# Editing a nanobody against a DnaA N-terminal domain

This site posed a mixed chemical problem: exposed aromatic side chains needed a nonpolar cover, while the acidic and basic groups around them needed polar partners or access to water. The target was a DnaA N-terminal domain-containing protein from Heyndrickxia, and the binder was a nanobody. All structures and binding outcomes here were predicted in silico, not measured.

Target sequence: MENDALWQEVMEELKLSIEPNALKTWFKHARIHRIDKSEMVIYATNEFAADWMRKHFLQDVKSAVKKVLPTIDKVKISYEENSQEQKGV

Starting binder: QVQLQESGGGLVQAGGSLRLSCAASGRTSSLNAMGWFRQAPGKEREFVAAVFLEDGKTYYADSVKGRFTISRDNAKNTVFLQMNSLKPEDTAVYYCAGYSYDKGGDRSYPIVYWGKGTQVTVSS

Folding the sequences together gives this model.
């Protein structure tokens, strides 16, 4: 399954715990960077969004990921340095 | 519940400076962060800068690092964007954003507030 399709499943789960406008704001352009065995690395839009997601949404994300891909034990929220486009929050 | 009012936009020559202000009013104790976005004609609104109001940690888009500085007042309800070494590509409507977070039971209720925007035009 492509990471983009998997991420959309995670986003559908997040709708159950995060208000839709907030989800659109903070998870705009968020994506799975990689999955290594039992760890998923998620890239946020930028560093600000990554810090916000860690502070306020980390448990929501962990729960949603676990429901979609039960083999994941660890979730890391990061961002892509030197991105050519800085969109969203 | 939170109102944001920008000021300080205008016309400036390339290489010049402007200082934008954004004052928050209403239920400002709920704000965790404030920031700036900009939107040029025909482009998507893009992130410029943000600050967490409690600890003062700042964030910048790569395109403005070293030229723009976000800061906050002591009451933590007004933020400023000092824009130096302005370039024509900085021309945009600049929007203030306010970020709040509330937790009702087991659900998180983060909210983004937007100002009306202020025009910044940088001429060659």

Numbering ran sequentially along each chain, without an antibody scheme. Initially, binder A33, F47, A50, F52, Y59 and Y99 surrounded target F48, while N32 and Y101 lay against target W52. Binder K57 paired with target E47 and D51. Each candidate was built on, and compared with, the best design so far, called the incumbent.

## F52R+P110T

With F52R+P110T, binding would probably be improved. In CDR2, R52 traded phenylalanine's broad packing for a salt bridge to target D51. In CDR3, T110 left proline's contact with target F57 to lie against A22 and W26, hydrogen-bonding to the latter. Binder S108 also gained backbone hydrogen bonds to target S17 and E19, suggesting a better-seated loop. Both edits were carried forward.

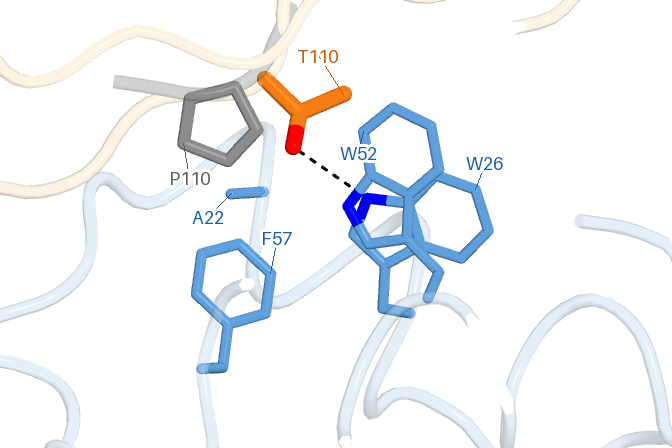
P110T with target A22, W26, W52 and F57 (old side chain gray, new orange, target blue). Dashes in these pictures mark polar contacts in a single prediction; the text counts only contacts that most of the models share.

## A50V+S108M

On assessment, A50V+S108M was predicted to underperform the incumbent. V50 still met target F48, but M108 lost serine's backbone bonds to target S17 and E19, its contact with F57 and its hydrogen bond to D60. Binder R52 lost its salt bridge too. The pair was discarded.

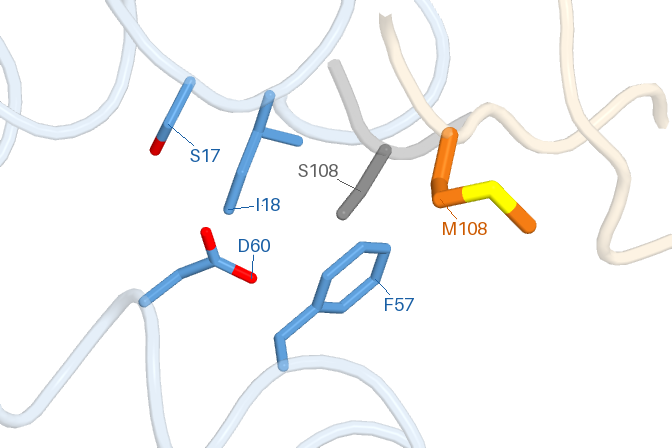
S108M with target S17, I18, F57 and D60.

## R52M+R107Y

The R52M+R107Y variant was modelled to engage the target more strongly than the incumbent did. Flexible M52 covered target F48, D51 and W52. In CDR3, Y107 rested on target L16 and S17, giving up arginine's bonds to the L16 backbone and E19. Packing apparently outweighed the lost salt bridges, and both edits were kept.

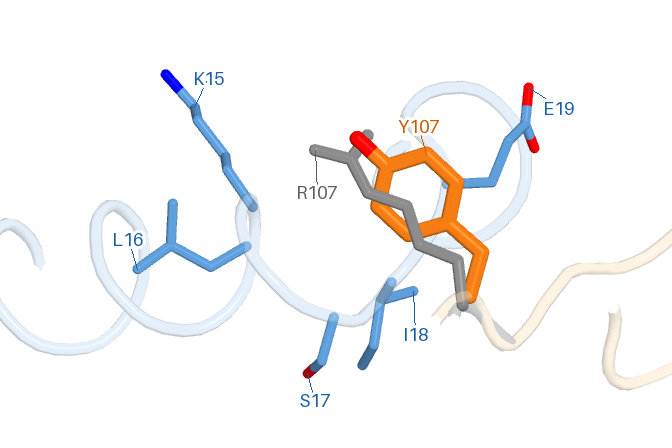
R107Y with target K15, L16, S17, I18 and E19.

## A33S+Y99L+D106K+S108Y

With A33S+Y99L+D106K+S108Y, binding would probably be severely compromised. S33 and L99 stayed on the aromatic patch, although L99 lost tyrosine's hold on target V89, and K106 found no lasting partner. Y108 kept only its backbone bond to target E19, so a displaced CDR3 was a plausible cause. None was retained.

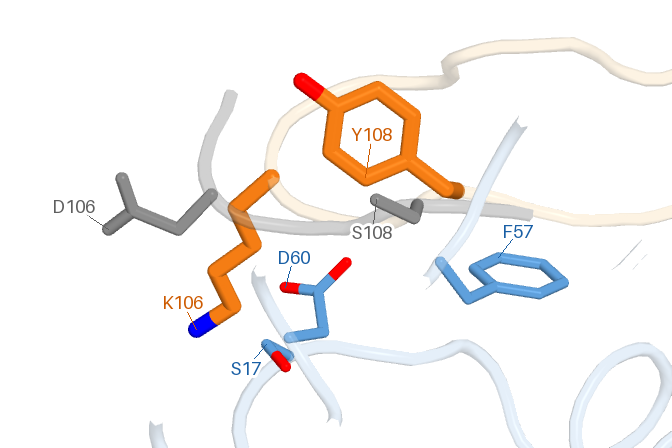
S108Y and D106K with target S17, F57 and D60.

## A50L+S108M

A50L+S108M was computed to underperform the incumbent by a wide margin and was dropped. The binder could not be placed reliably, leaving its new contacts unknown. Leucine may have crowded target F48 where alanine had fitted, while methionine removed the hydroxyl that had bonded to target D60.

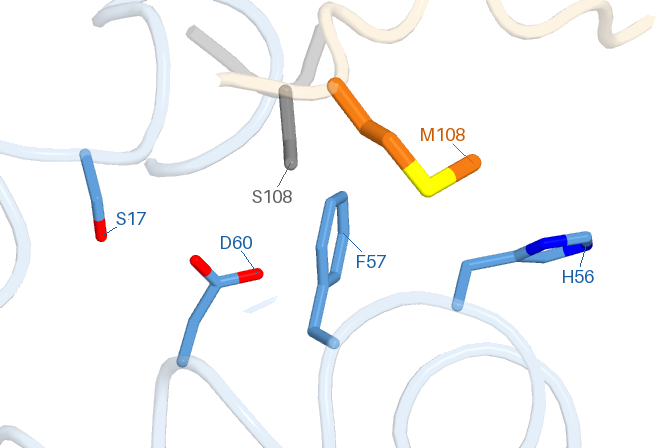
S108M, laid onto the earlier design's pose, with target S17, H56, F57 and D60.

## A33L+Y107H+S108T+V112S

The A33L+Y107H+S108T+V112S variant was predicted to bind far less strongly than the incumbent, which remained. No dependable binding mode emerged. Added bulk at CDR1 position 33, beside target F48 and W52, or branching at position 108 might have interfered, but neither was isolated.

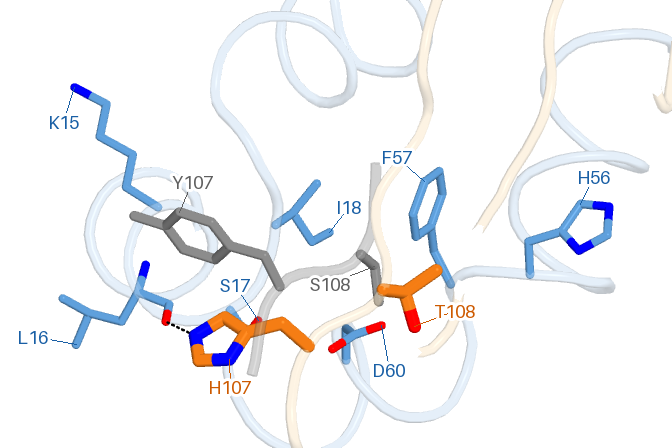
S108T and Y107H with target K15 to I18, H56, F57 and D60.

## A50M+D55E+Y59H+Y101W

With A50M+D55E+Y59H+Y101W, binding would probably be greatly weakened. The original residues had contacted target F48, K55, D51 and H56, respectively, so the edits touched much of the helical face at once. The resulting complex was too uncertain to explain the loss, and the candidate was set aside.

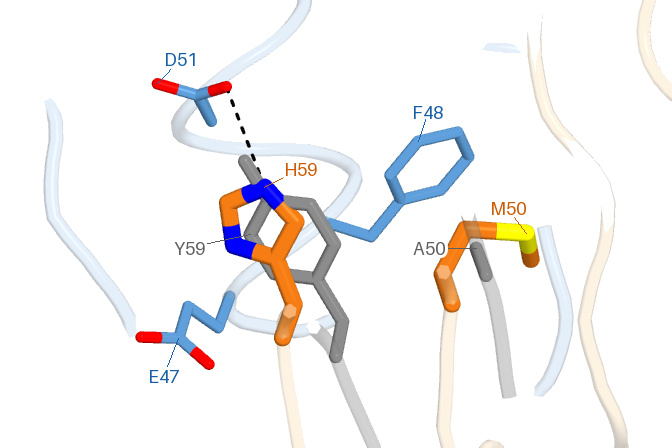
Y59H and A50M with target E47, F48 and D51.

## Y99L+S108K

Y99L+S108K was predicted to perform about like the incumbent. L99 again lost target V89, but K108 preserved the backbone bonds and F57 contact, and replaced serine's hydrogen bond to target D60 with a salt bridge. Position 108 thus seemed to accept a long side chain whose tip suited that acid. The incumbent stayed.

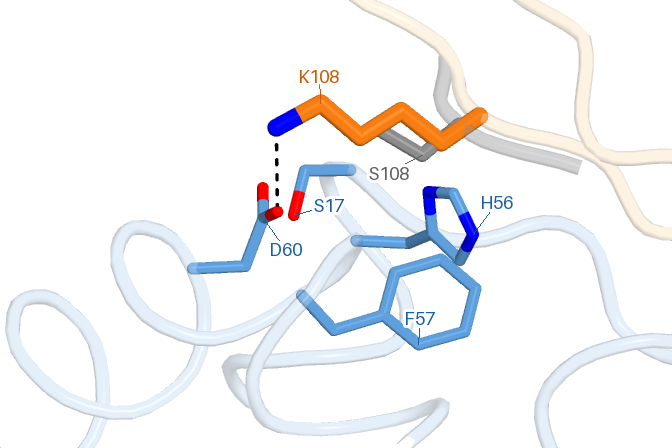
S108K with target S17, H56, F57 and D60.

## Y101L+T110I

The Y101L+T110I variant engaged the target far less strongly in the model and was rejected. In CDR3, L101 kept target H56 and F57 but lost W52. I110 reached W52 instead, yet lacked the hydroxyl that had bonded to target W26. Extra nonpolar contact apparently did not compensate.

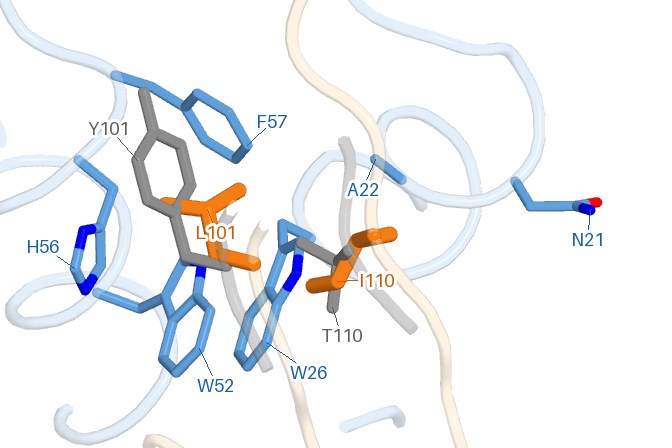
T110I and Y101L with target N21, A22, W26, W52, H56 and F57.

## Y101F+T110I

With Y101F+T110I, binding would probably be badly compromised. F101 preserved tyrosine's contacts with target W52, H56 and F57, while I110 again lost the W26 hydrogen bond, and binder F47 left target F48. Suspicion fell on the shared T110I, although both candidates also removed the Y101 hydroxyl. The incumbent was unchanged.

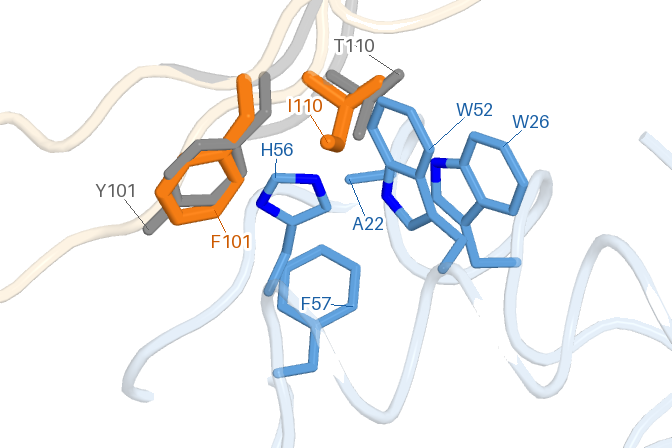
T110I and Y101F with target A22, W26, W52, H56 and F57.

## Y59R+Y99F

Assessment predicted that Y59R+Y99F would underperform the incumbent. In CDR2, R59 formed salt bridges to target E47 and D51, but binder K57 lost its own, and the arginine approached the like charge of target R54. The new cation seemed merely to displace an existing one. F99 kept tyrosine's packing without its hydrogen bond to the target V89 backbone. Neither edit was kept.

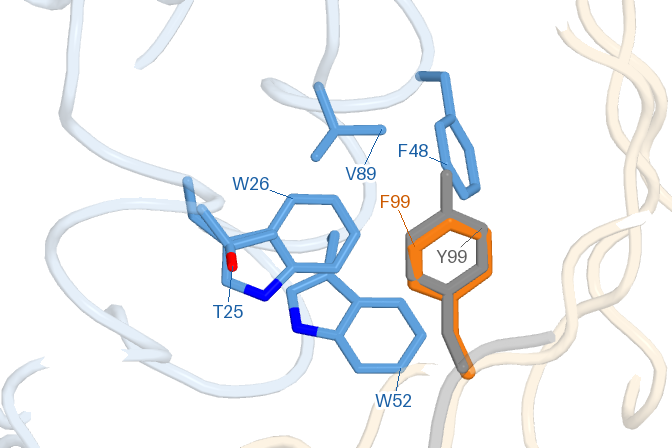
Y99F with target T25, W26, F48, W52 and V89.

## Y99I+D106K+Y109S+V112F

The Y99I+D106K+Y109S+V112F variant was predicted to bind more strongly than the incumbent. I99 kept target F48 and W52 but released W26 and V89. F112 covered both, along with T25, which valine had only grazed, so the new ring plausibly took over part of tyrosine's role. K106 stayed peripheral, S109 still met target E19, and framework E44 gained a salt bridge to target K28. All four edits were adopted.

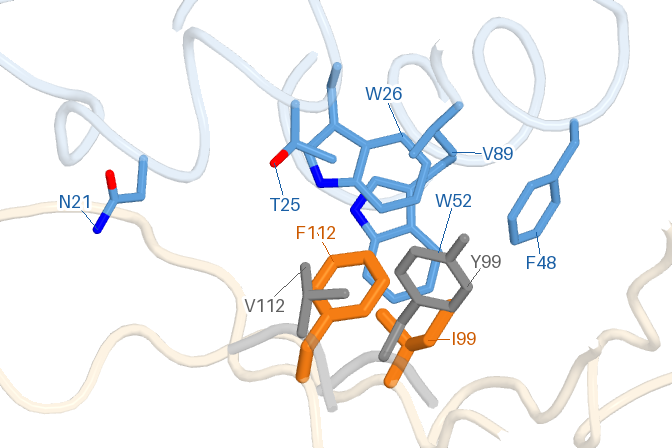
Y99I and V112F with target N21, T25, W26, F48, W52 and V89.

## N32R+I99V+S100V+Y101E

With N32R+I99V+S100V+Y101E, binding would probably be sharply reduced. R32 still met target W52, and V100 made no persistent contact. The shorter V99 reached target W26 but lost F48, while E101 hydrogen-bonded to H56 but lost F57. Uncovering these rings may have been costly, and the incumbent stood.

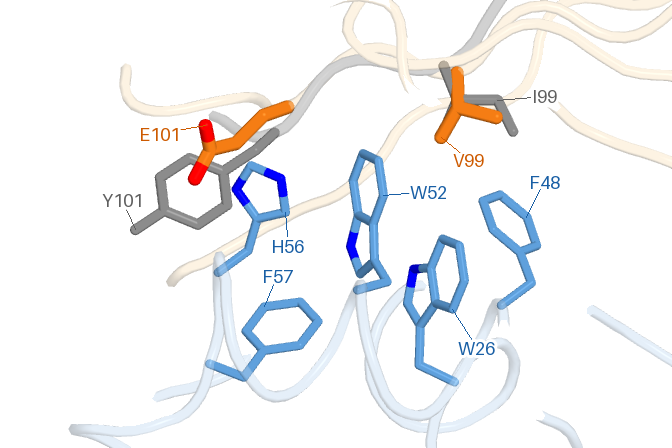
I99V and Y101E with target W26, F48, W52, H56 and F57.

## S108F+T110L

S108F+T110L was computed to underperform the incumbent and was discarded. F108 lost serine's hydrogen bonds and only brushed target E19. L110 left target W26 for N21, A22 and T25, while binder Y107 slipped off target L16 and S17. Despite new backbone bonds from L110, CDR3 appeared less well seated.

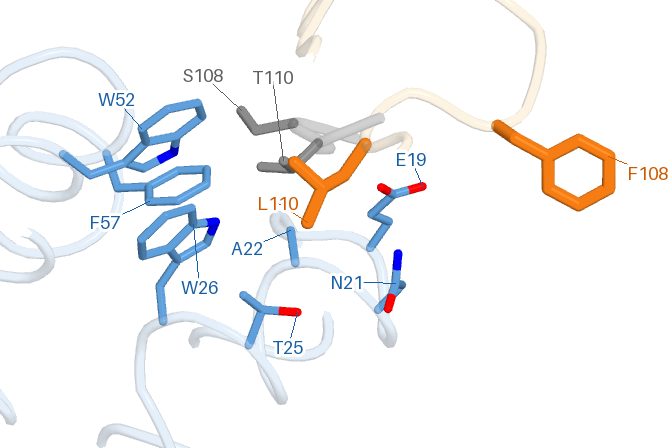
T110L and S108F with target E19, N21, A22, T25, W26, W52 and F57.

## N32P+Y107I

The N32P+Y107I variant was modelled to bind less strongly than the incumbent. P32 maintained contact with target W52. Y107 had by then spanned target L16 through E19, whereas I107 missed L16. Either that shorter reach or proline's constraint on CDR1 could have been responsible, and neither edit was kept.

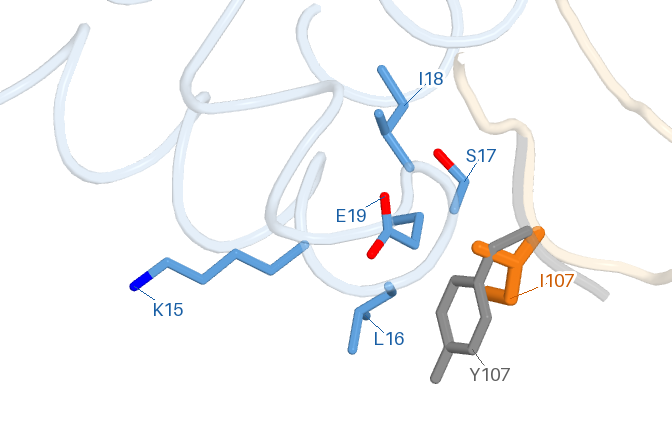
Y107I with target K15, L16, S17, I18 and E19.

## K57Y+Y107L+S108T+T110L

With K57Y+Y107L+S108T+T110L, binding would probably be heavily compromised. No trustworthy arrangement was found, and the candidate was dropped. It removed the cation facing target E47 and D51 and the hydroxyl facing W26, and altered both neighbours of target S17 at positions 107 and 108, so no single cause could be assigned.

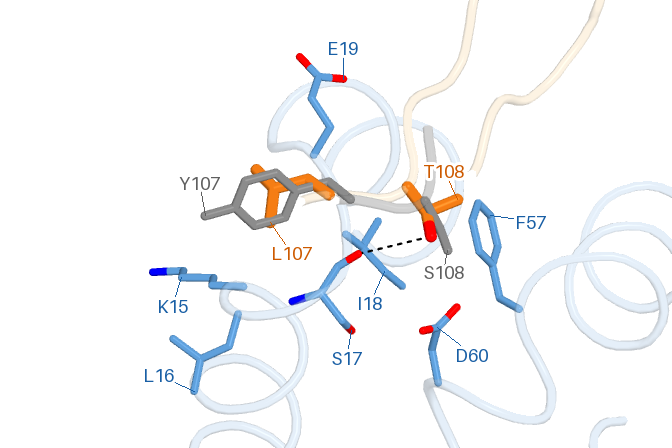
S108T and Y107L with target K15 to E19, F57 and D60.

## S109A+F112W

S109A+F112W was expected to perform much like the incumbent, which was retained. A109 still met target E19, and W112 covered target T25, W26 and V89 as phenylalanine had. The hydroxyl at 109 appeared dispensable, and the larger ring found no new partner.

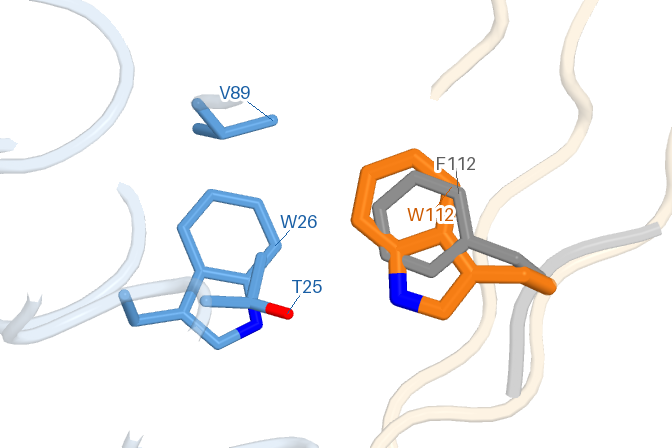
F112W with target T25, W26 and V89.

## The best design and the target's preferences

The best design carried F52M+Y99I+D106K+R107Y+Y109S+P110T+V112F. It was predicted to bind far better than the start, with a confidently modelled interface.

Final binder: QVQLQESGGGLVQAGGSLRLSCAASGRTSSLNAMGWFRQAPGKEREFVAAVMLEDGKTYYADSVKGRFTISRDNAKNTVFLQMNSLKPEDTAVYYCAGISYDKGGKYSSTIFYWGKGTQVTVSS

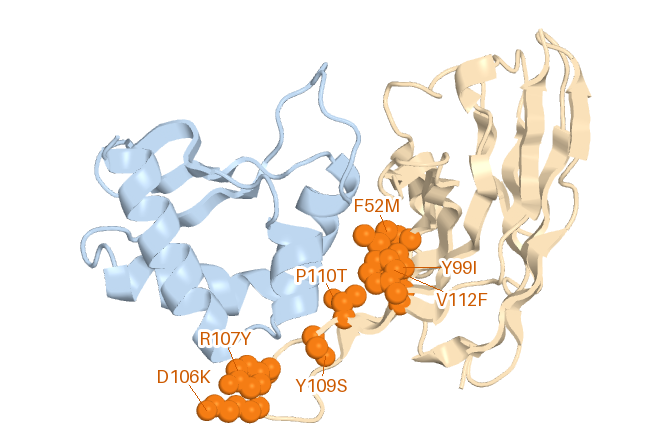
The final complex, with target pale blue, binder pale orange and side chains differing from the start as orange spheres.

Because edits always came in groups, individual preferences remained inferences. The predictions favored a nonpolar cover for target F48 and W52, supplied by binder M52 and I99 alongside small alanines at 33 and 50. They also favored aromatic rings at 101 against target H56 and F57, at 107 along L16 to E19, and at 112 over T25, W26 and V89.

The favored polar partners were binder K57 and Y59 for target E47 and D51, and T110 for target W26. Position 108 did best with serine or lysine, which addressed target D60 while preserving backbone bonds to S17 and E19. Positions 106 and 109 seemed permissive.

The predictions disfavored added bulk at 33 or 50, a competing cation at 59, threonine or large uncharged side chains at 108, and purely nonpolar replacements for T110.